The target is a DUF4168 domain-containing protein from Pontibacter, or possibly one domain of it.

Target sequence: MELTKKVKGTIATAFVMASMCFGSAASAQGTATPQPQNQQQQIEDFSDEELKTFVQASAKAMTVQQKSQEEMMAVIEKENLSIDKFNEMIQAHQQQKLEEIEATPEEMAAFNTAAQQIVEMQPKVQEEVQQAIEEEGLTVDKFERIMLAYQQNPAVQAKVNELAEQMQ

Starting minibinder: DPRRRRRFWRRFTAFLKFILRRALRRVRRRIERNGDDGDDDDEELLRKLRLRLFFLENFDFEAIFYD

Structure prediction before any mutation:
Amino acid sequence: MELTKKVKGTIATAFVMASMCFGSAASAQGTATPQPQNQQQQIEDFSDEELKTFVQASAKAMTVQQKSQEEMMAVIEKENLSIDKFNEMIQAHQQQKLEEIEATPEEMAAFNTAAQQIVEMQPKVQEEVQQAIEEEGLTVDKFERIMLAYQQNPAVQAKVNELAEQMQ
Amino acid sequence: DPRRRRRFWRRFTAFLKFILRRALRRVRRRIERNGDDGDDDDEELLRKLRLRLFFLENFDFEAIFYD
């Protein structure tokens, strides 16, 4: 069996898996739930083609972001610090409790060096995410509007999830 | 415009967290139903999702970028 399944189409799978959290129950309720006219208006503001492009752009943007996290992990490991220890230290740092953590001077130096490099990576990652979206044919502003509608509007969410499922 | 880029990034990471949290719940439920039976792929997926979500939750770009 030569199929070592690399995770391809991770974003389409993520959309489907997210919708399956409400799967059987959501299907039973979706036809009976009245929708406010404003929610229906948002669906009519986004064509099926724009929503399909949003799924494609989301997939590409999420892949770019995933690759950036893999690069961040490589930066941490180059400093001879485990990912688990770095995660513990960054959590403590975010809570302003880094001084309370048990870390050797070497681990503290590695943490500071890795964290600085990771922070310096962020502007390029952001630019690459935006470029990935635009390359799929959607403006950043339109993508942002659909992202917000997806999270706030169950009708938009259901439509995007349906389209993503069809595109698998 | 740096302010628009920060706003977009906050919204993109919130969207990604929204998606990943739901995927994580689904994978966890699947692992709990199946127990130890042959789901190395699911456990690896769970680890990857948890790590990806951890980075998003703890590398809030606005906080890190200022400090």

Every structure and every effect on binding described here is a computer prediction, not a measurement.

## Phe15 and Phe18

In the binder's first helix, Phe15 nestles among the target's own Phe15, Phe54, Met62, Met147, Tyr150 and Gln151, while Phe18 meets target Tyr150, Gln151 and Gln157. Do Phe15→Val and Phe18→Asn make a better or a worse binder?

A far worse one, by prediction. The model cannot place this variant reliably, so there are no new contacts to read. Removing both rings probably strips away too much hydrophobic surface. The starting design remains the reference, the best so far and the base for further mutations.

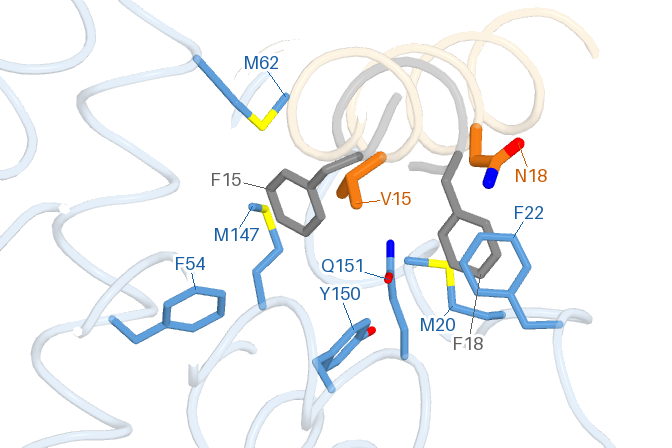
Phe15→Val and Phe18→Asn near target Phe54, Met62, Met147 and Tyr150, with old side chains gray, new ones orange and target residues blue. These views use one predicted model apiece and draw its polar contacts as dashes; the text goes by what most predictions agree on, which may be fewer bonds.

## Phe12 and Phe55

Binder Phe12, in the first helix, touches target Ala61, Gln65, Val129, Phe143 and Met147. Phe55, in the second, lies against target Gln69, Met73 and Ile76. What happens to predicted binding with Phe12→Ile and Phe55→Gln?

It likely goes down, so the reference stays. Ile12 loses target Ala61 and Gln65, and Gln55 keeps only Gln69. Isoleucine may be too short to span the pocket, though either mutation could be responsible.

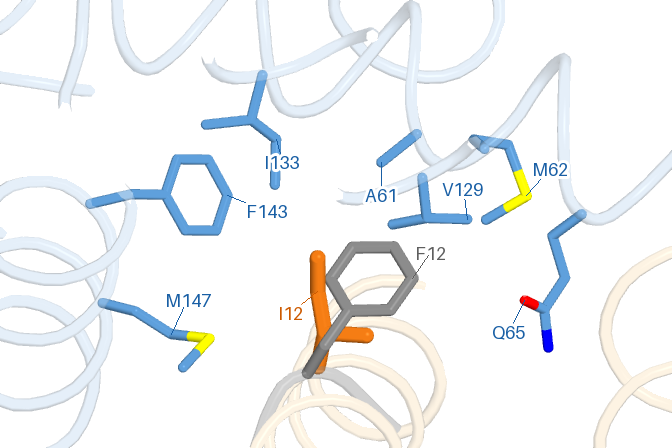
Phe12→Ile among target Ala61, Gln65, Val129, Phe143 and Met147.

## Phe8 and Phe54

Binder Phe8 sits against target Gln130, Ile133, Val140, Phe143, Glu144 and Met147, and binder Phe54 against Asn87 and Gln91. Would ordering Phe8→Trp with Phe54→Met give us a better binder?

Yes, the prediction is better, and this variant becomes the reference. Trp8 keeps the old neighbors, adds target Val129 and hydrogen-bonds to the backbone of Val140. Met54 retains only Asn87. Tryptophan's larger ring and its NH donor plausibly explain the gain, but the mutations are not tested separately.

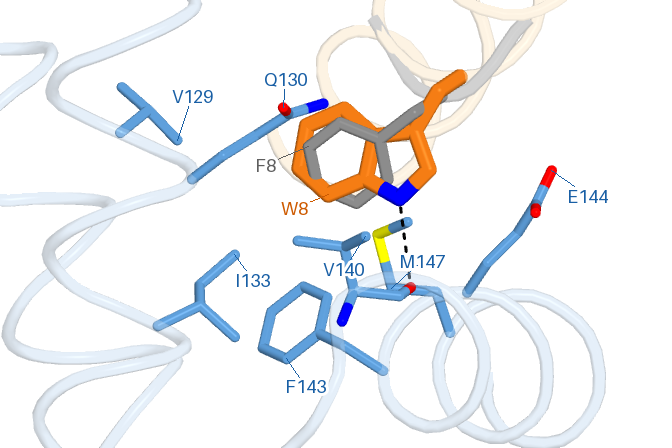
Phe8→Trp beside target Val129, Ile133, Val140 and Phe143.

## Trp9 and Leu51

The binder's Trp9 rests on target Val125, Gln126 and Val129, and its Leu51 on Met73. Is the binder better or worse with Trp9→Phe and Leu51→Ile?

Neither; predicted binding stays comparable, and we keep the reference. Both replacements touch the same target residues as before, suggesting that similar hydrophobic side chains can serve in this setting.

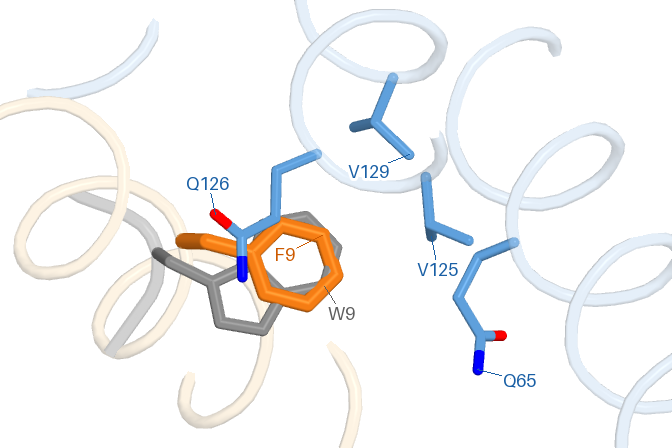
Trp9→Phe next to target Val125, Gln126 and Val129.

## Leu49 and Arg52

In the binder's second helix, Leu49 only grazes target Thr10. Arg52 touches target Ile11 and hydrogen-bonds with Gln65, Gln66, Gln69 and the Met62 backbone. How does binding respond to Leu49→Asn and Arg52→Gln?

It is predicted to fall, and the variant is dropped. Asn49 makes no lasting contact, and Gln52 merely brushes target Met62, Gln66 and Gln69. The lost hydrogen bonds are the likelier cause, since glutamine lacks arginine's reach and its array of donors.

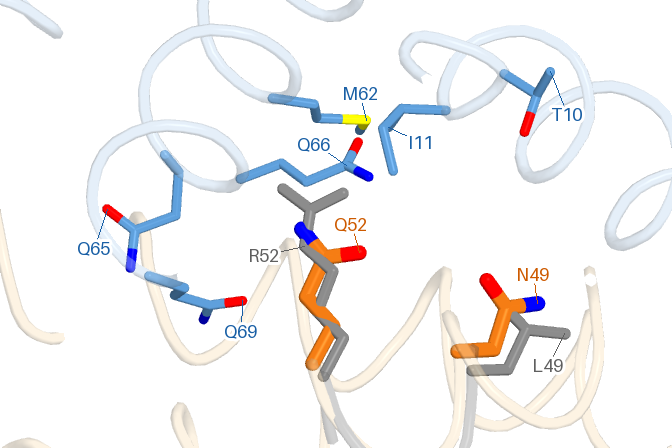
Arg52→Gln and Leu49→Asn near target Thr10, Met62, Gln65, Gln66 and Gln69.

## Phe15 and Arg26

Binder Phe15 now contacts target Phe54, Met62, Met147, Tyr150 and Gln151. Farther along the helix, Arg26 lies across target Met17, Met20 and Cys21. Are Phe15→Ile and Arg26→Trp worth ordering?

No, the model predicts a far worse binder, so the reference holds. Trp26 keeps the same partners, but Ile15 loses target Phe54 and Met62, and the binder's Trp8 loses its hydrogen bond. An underfilled pocket at position 15 seems the likelier problem.

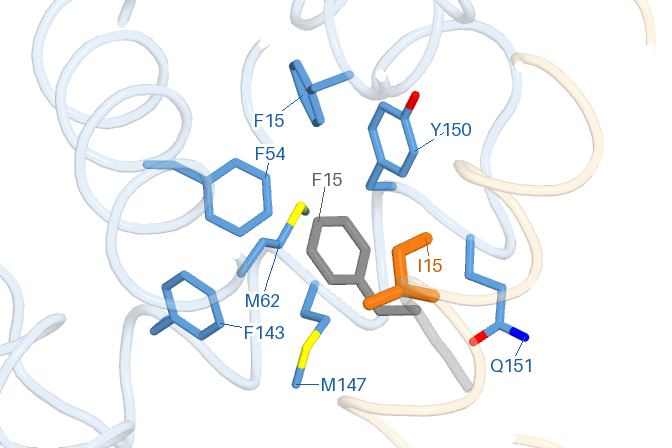
Phe15→Ile facing target Phe54, Met62, Met147 and Tyr150.

## Phe59 and Phe65

In the binder's tail loop, Phe59 touches target Met72 and Ile118, and Phe65 touches His93. Do Phe59→Tyr and Phe65→Tyr help or hurt?

Neither, as modelled, and the reference is unchanged. The binder shifts position: Tyr59 meets target Ile76, Phe86 and Ile90 and hydrogen-bonds to Asn87, while Tyr65 moves to Val119. Contacts with target Met17 are lost, perhaps offsetting the new bond.

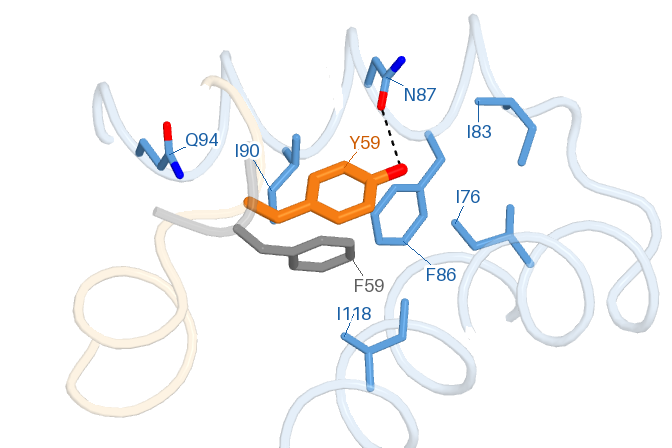
Phe59→Tyr among target Ile76, Phe86, Asn87 and Ile90.

## Phe15 and Asp39

Binder Phe15 spans the pocket from target Phe54 and Met62 to Met147, Tyr150 and Gln151. Asp39, in the second helix, has no regular target partner. What happens with Phe15→Ile and Asp39→Arg?

Predicted binding drops sharply, and this pair is discarded. Arg39 also stays off the target, while Ile15 reaches only Met147, Leu148 and Gln151. That points to position 15, where a branched aliphatic side chain apparently cannot replace the flat ring.

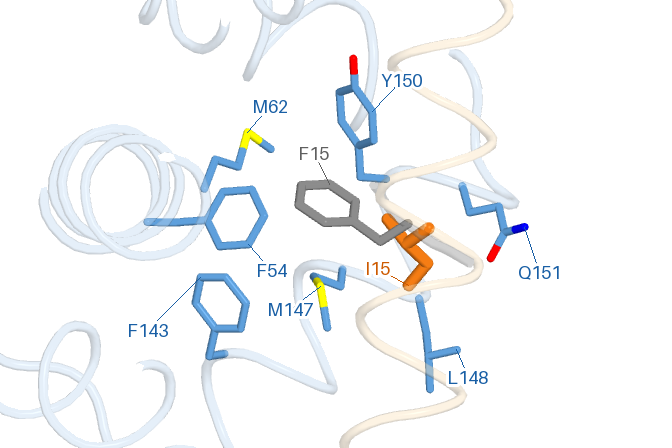
Phe15→Ile with target Phe54, Met62, Met147, Leu148 and Gln151.

## Leu16 and Leu45

The binder's Leu16 leans on target Met62 and Gln65, and its Leu45 brushes Thr10 and Thr13. Would Leu16→Glu with Leu45→Glu buy us a better binder?

No, an equivalent one is expected, so we keep the reference. Glu16 holds both neighbors and adds a hydrogen bond to target Gln65, while Glu45 just skims Gly9. That polar partner may be why position 16 tolerates a charge.

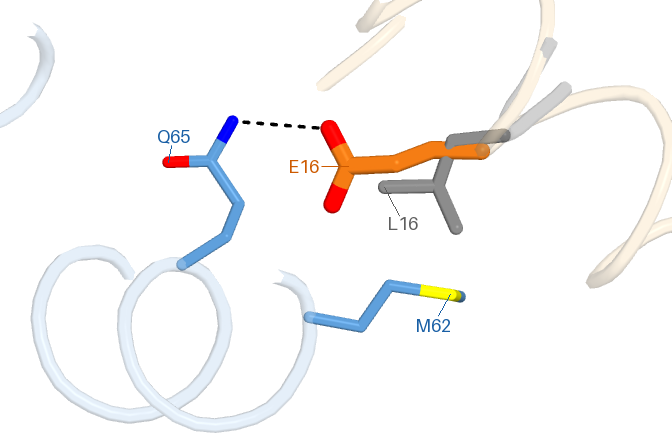
Leu16→Glu beside target Met62 and Gln65.

## Val27 and Leu56

Binder Val27 sits against target Met17, and Leu56 lightly touches Gln65 and Gln69. Does the design get better or worse with Val27→Ala and Leu56→Tyr?

Worse, the model says, and neither is kept. Ala27 hardly reaches target Met17. Tyr56 presses closer to both glutamines, but binder Phe12 loses Gln65 and Arg52 loses its bond to the Met62 backbone. Either lost packing or crowding by tyrosine could explain it.

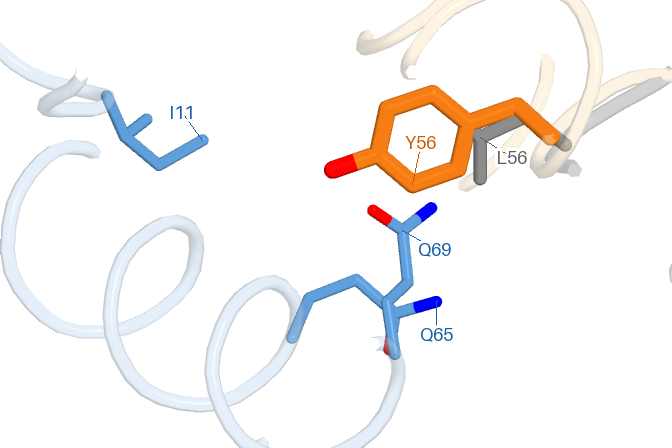
Leu56→Tyr near target Ile11, Gln65 and Gln69.

## Phe15 and Glu62

Binder Phe15 fills its pocket between target Phe54, Met62, Met147, Tyr150 and Gln151, while Glu62, in the tail, has no persistent contact. Where does binding go with Phe15→His and Glu62→Val?

Likely down, by prediction, leaving the reference in place. Val62 gains target Ile90 and Val119, but His15 holds only Met147 and Tyr150. Histidine is aromatic, yet probably too small and polar here.

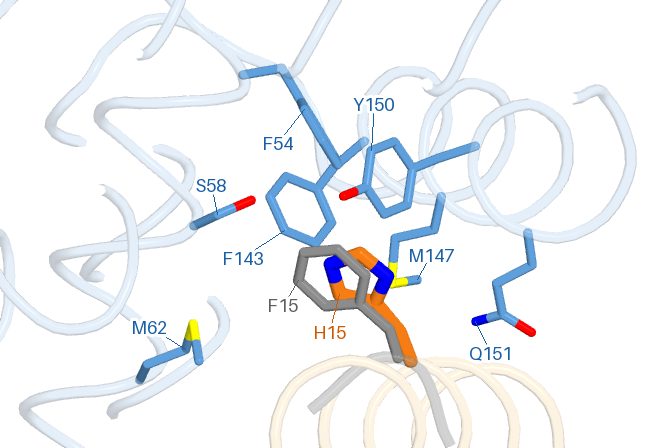
Phe15→His with target Phe54, Met62, Met147 and Tyr150.

## Arg26 and Phe65

The binder's Arg26 covers target Met17, Met20 and Cys21, and its Phe65 meets His93. Should we order Arg26→Gly with Phe65→Val for tighter binding?

No, the predicted binder is equivalent, and the reference stands. Gly26 scarcely touches that patch, and Val65 moves to target Val119. Neither large side chain appears essential.

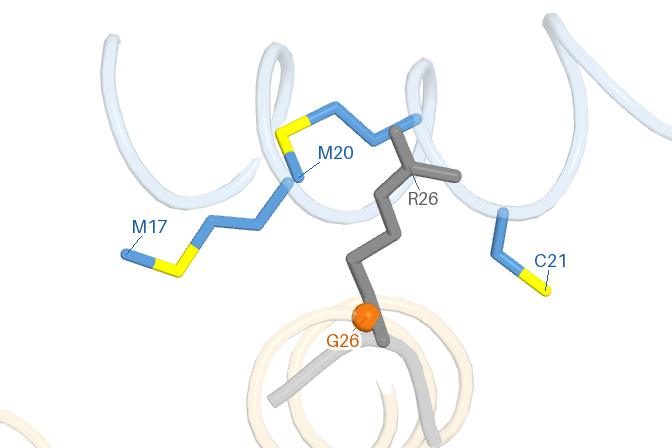
Arg26→Gly opposite target Met17, Met20 and Cys21.

## Arg5 and Phe61

Binder Arg5 grazes target Pro123 and Gln126, and the tail's Phe61 rests on Gln94. Do Arg5→Val and Phe61→Ser improve or weaken the binder?

Neither; it stays comparable in the model and is not adopted. Val5 settles against target Gln126, Ser61 loses steady contact, and the binder shifts. New contacts between its first helix and target Cys21 and Phe22 may compensate.

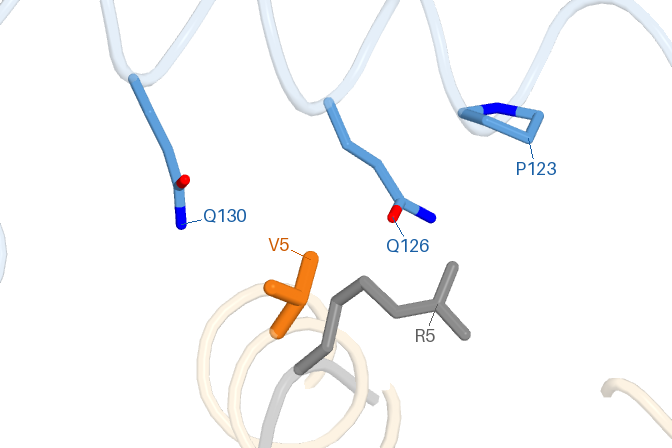
Arg5→Val near target Pro123, Gln126 and Gln130.

## Leu20 and Phe55

In the binder's first helix, Leu20 only just reaches target Ala14. In the second, Phe55 contacts target Gln69, Met73, Ile76 and Ile83. What do Leu20→Tyr and Phe55→Ser do to binding?

It is predicted to rise, making this the new reference. Tyr20 lies against target Ala14 and Met62 and hydrogen-bonds to Gln66, while Ser55 keeps only Gln69. Tyrosine's reach and hydroxyl offer a plausible explanation, though serine's share is unknown. A ring at 55 seems dispensable here, which makes Phe12→Ile the stronger suspect in its earlier pairing with Phe55→Gln.

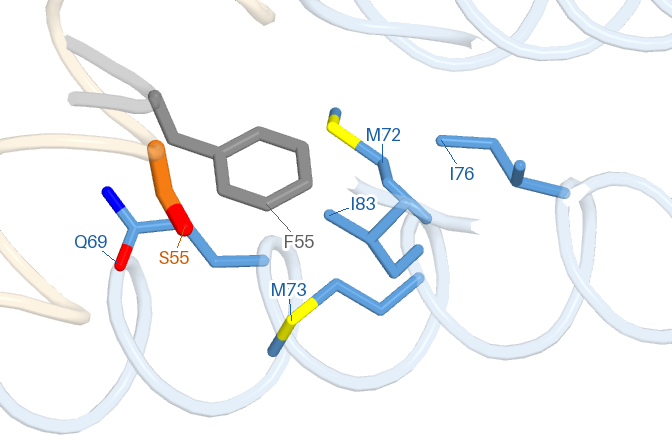
Phe55→Ser facing target Gln69, Met73, Ile76 and Ile83.

## Phe12 and Glu62

Binder Phe12 now touches target Ala61, Val129, Phe143 and Met147, and Glu62 skims Val119. Would Phe12→Ile with Glu62→Met be a better binder to order?

No, it is predicted to be far worse, and we set it aside. Met62 on the binder gains a broad hydrophobic patch, including target Phe86, Ile90 and Ile118. But Ile12 loses Ala61 and Val129, and the binder's Trp8 loses its hydrogen bond. Both Ile12 variants fare worse, suggesting that this pocket needs the ring.

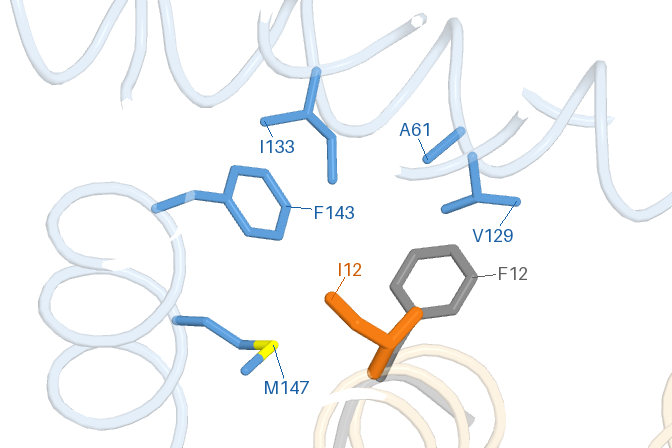
Phe12→Ile amid target Ala61, Val129, Phe143 and Met147.

## Trp9 and Asp40

Binder Trp9 now reaches target Gln65 as well as Val125, Gln126 and Val129, while Asp40 has no stable contact. Do Trp9→Phe and Asp40→Ala leave the binder better or worse?

Worse, by prediction, so the reference stays. Phe9 loses target Gln65 and Val125, and Ala40 remains off the target. Trp9→Phe was tolerated earlier, so tryptophan's extra reach may matter only in this setting, or Asp40→Ala may act indirectly.

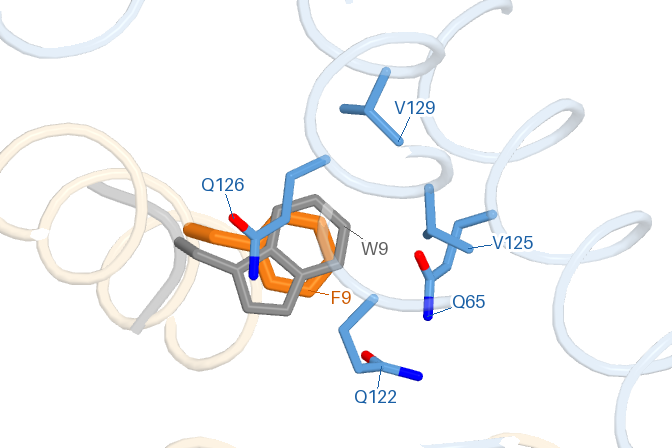
Trp9→Phe near target Gln65, Val125, Gln126 and Val129.

## What the target wants

The best design carries Phe8→Trp, Leu20→Tyr, Phe54→Met and Phe55→Ser. It is predicted to bind better than the start, with a confidently modelled interface.

Final sequence: DPRRRRRWWRRFTAFLKFIYRRALRRVRRRIERNGDDGDDDDEELLRKLRLRLMSLENFDFEAIFYD

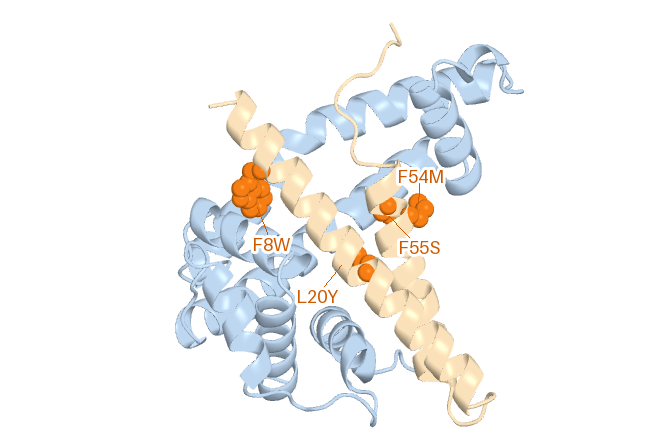
The final complex, with the target pale blue, the binder pale orange and the side chains that differ from the start as orange spheres.

The predictions favor large aromatic side chains along the binder's first helix. Phe15, by target Phe54, Met147 and Tyr150, has the strongest support, followed by Phe12, by target Val129 and Phe143. Tryptophan is also the safer choice at binder position 9.

They also favor side chains that combine packing with hydrogen bonding: binder Trp8 to the target's Val140 backbone, Tyr20 to Gln66, and Arg52 to the region around Gln66 and Gln69. The evidence for each comes from paired mutations.

Binder positions 5, 16, 26, 45, 51, 54, 55 and much of the tail look more forgiving. The changes to avoid are smaller or more polar residues at 15, isoleucine at 12 and probably a shorter side chain at 52. In these predictions, extra hydrophobic contacts in the tail do not make up for an underfilled aromatic pocket.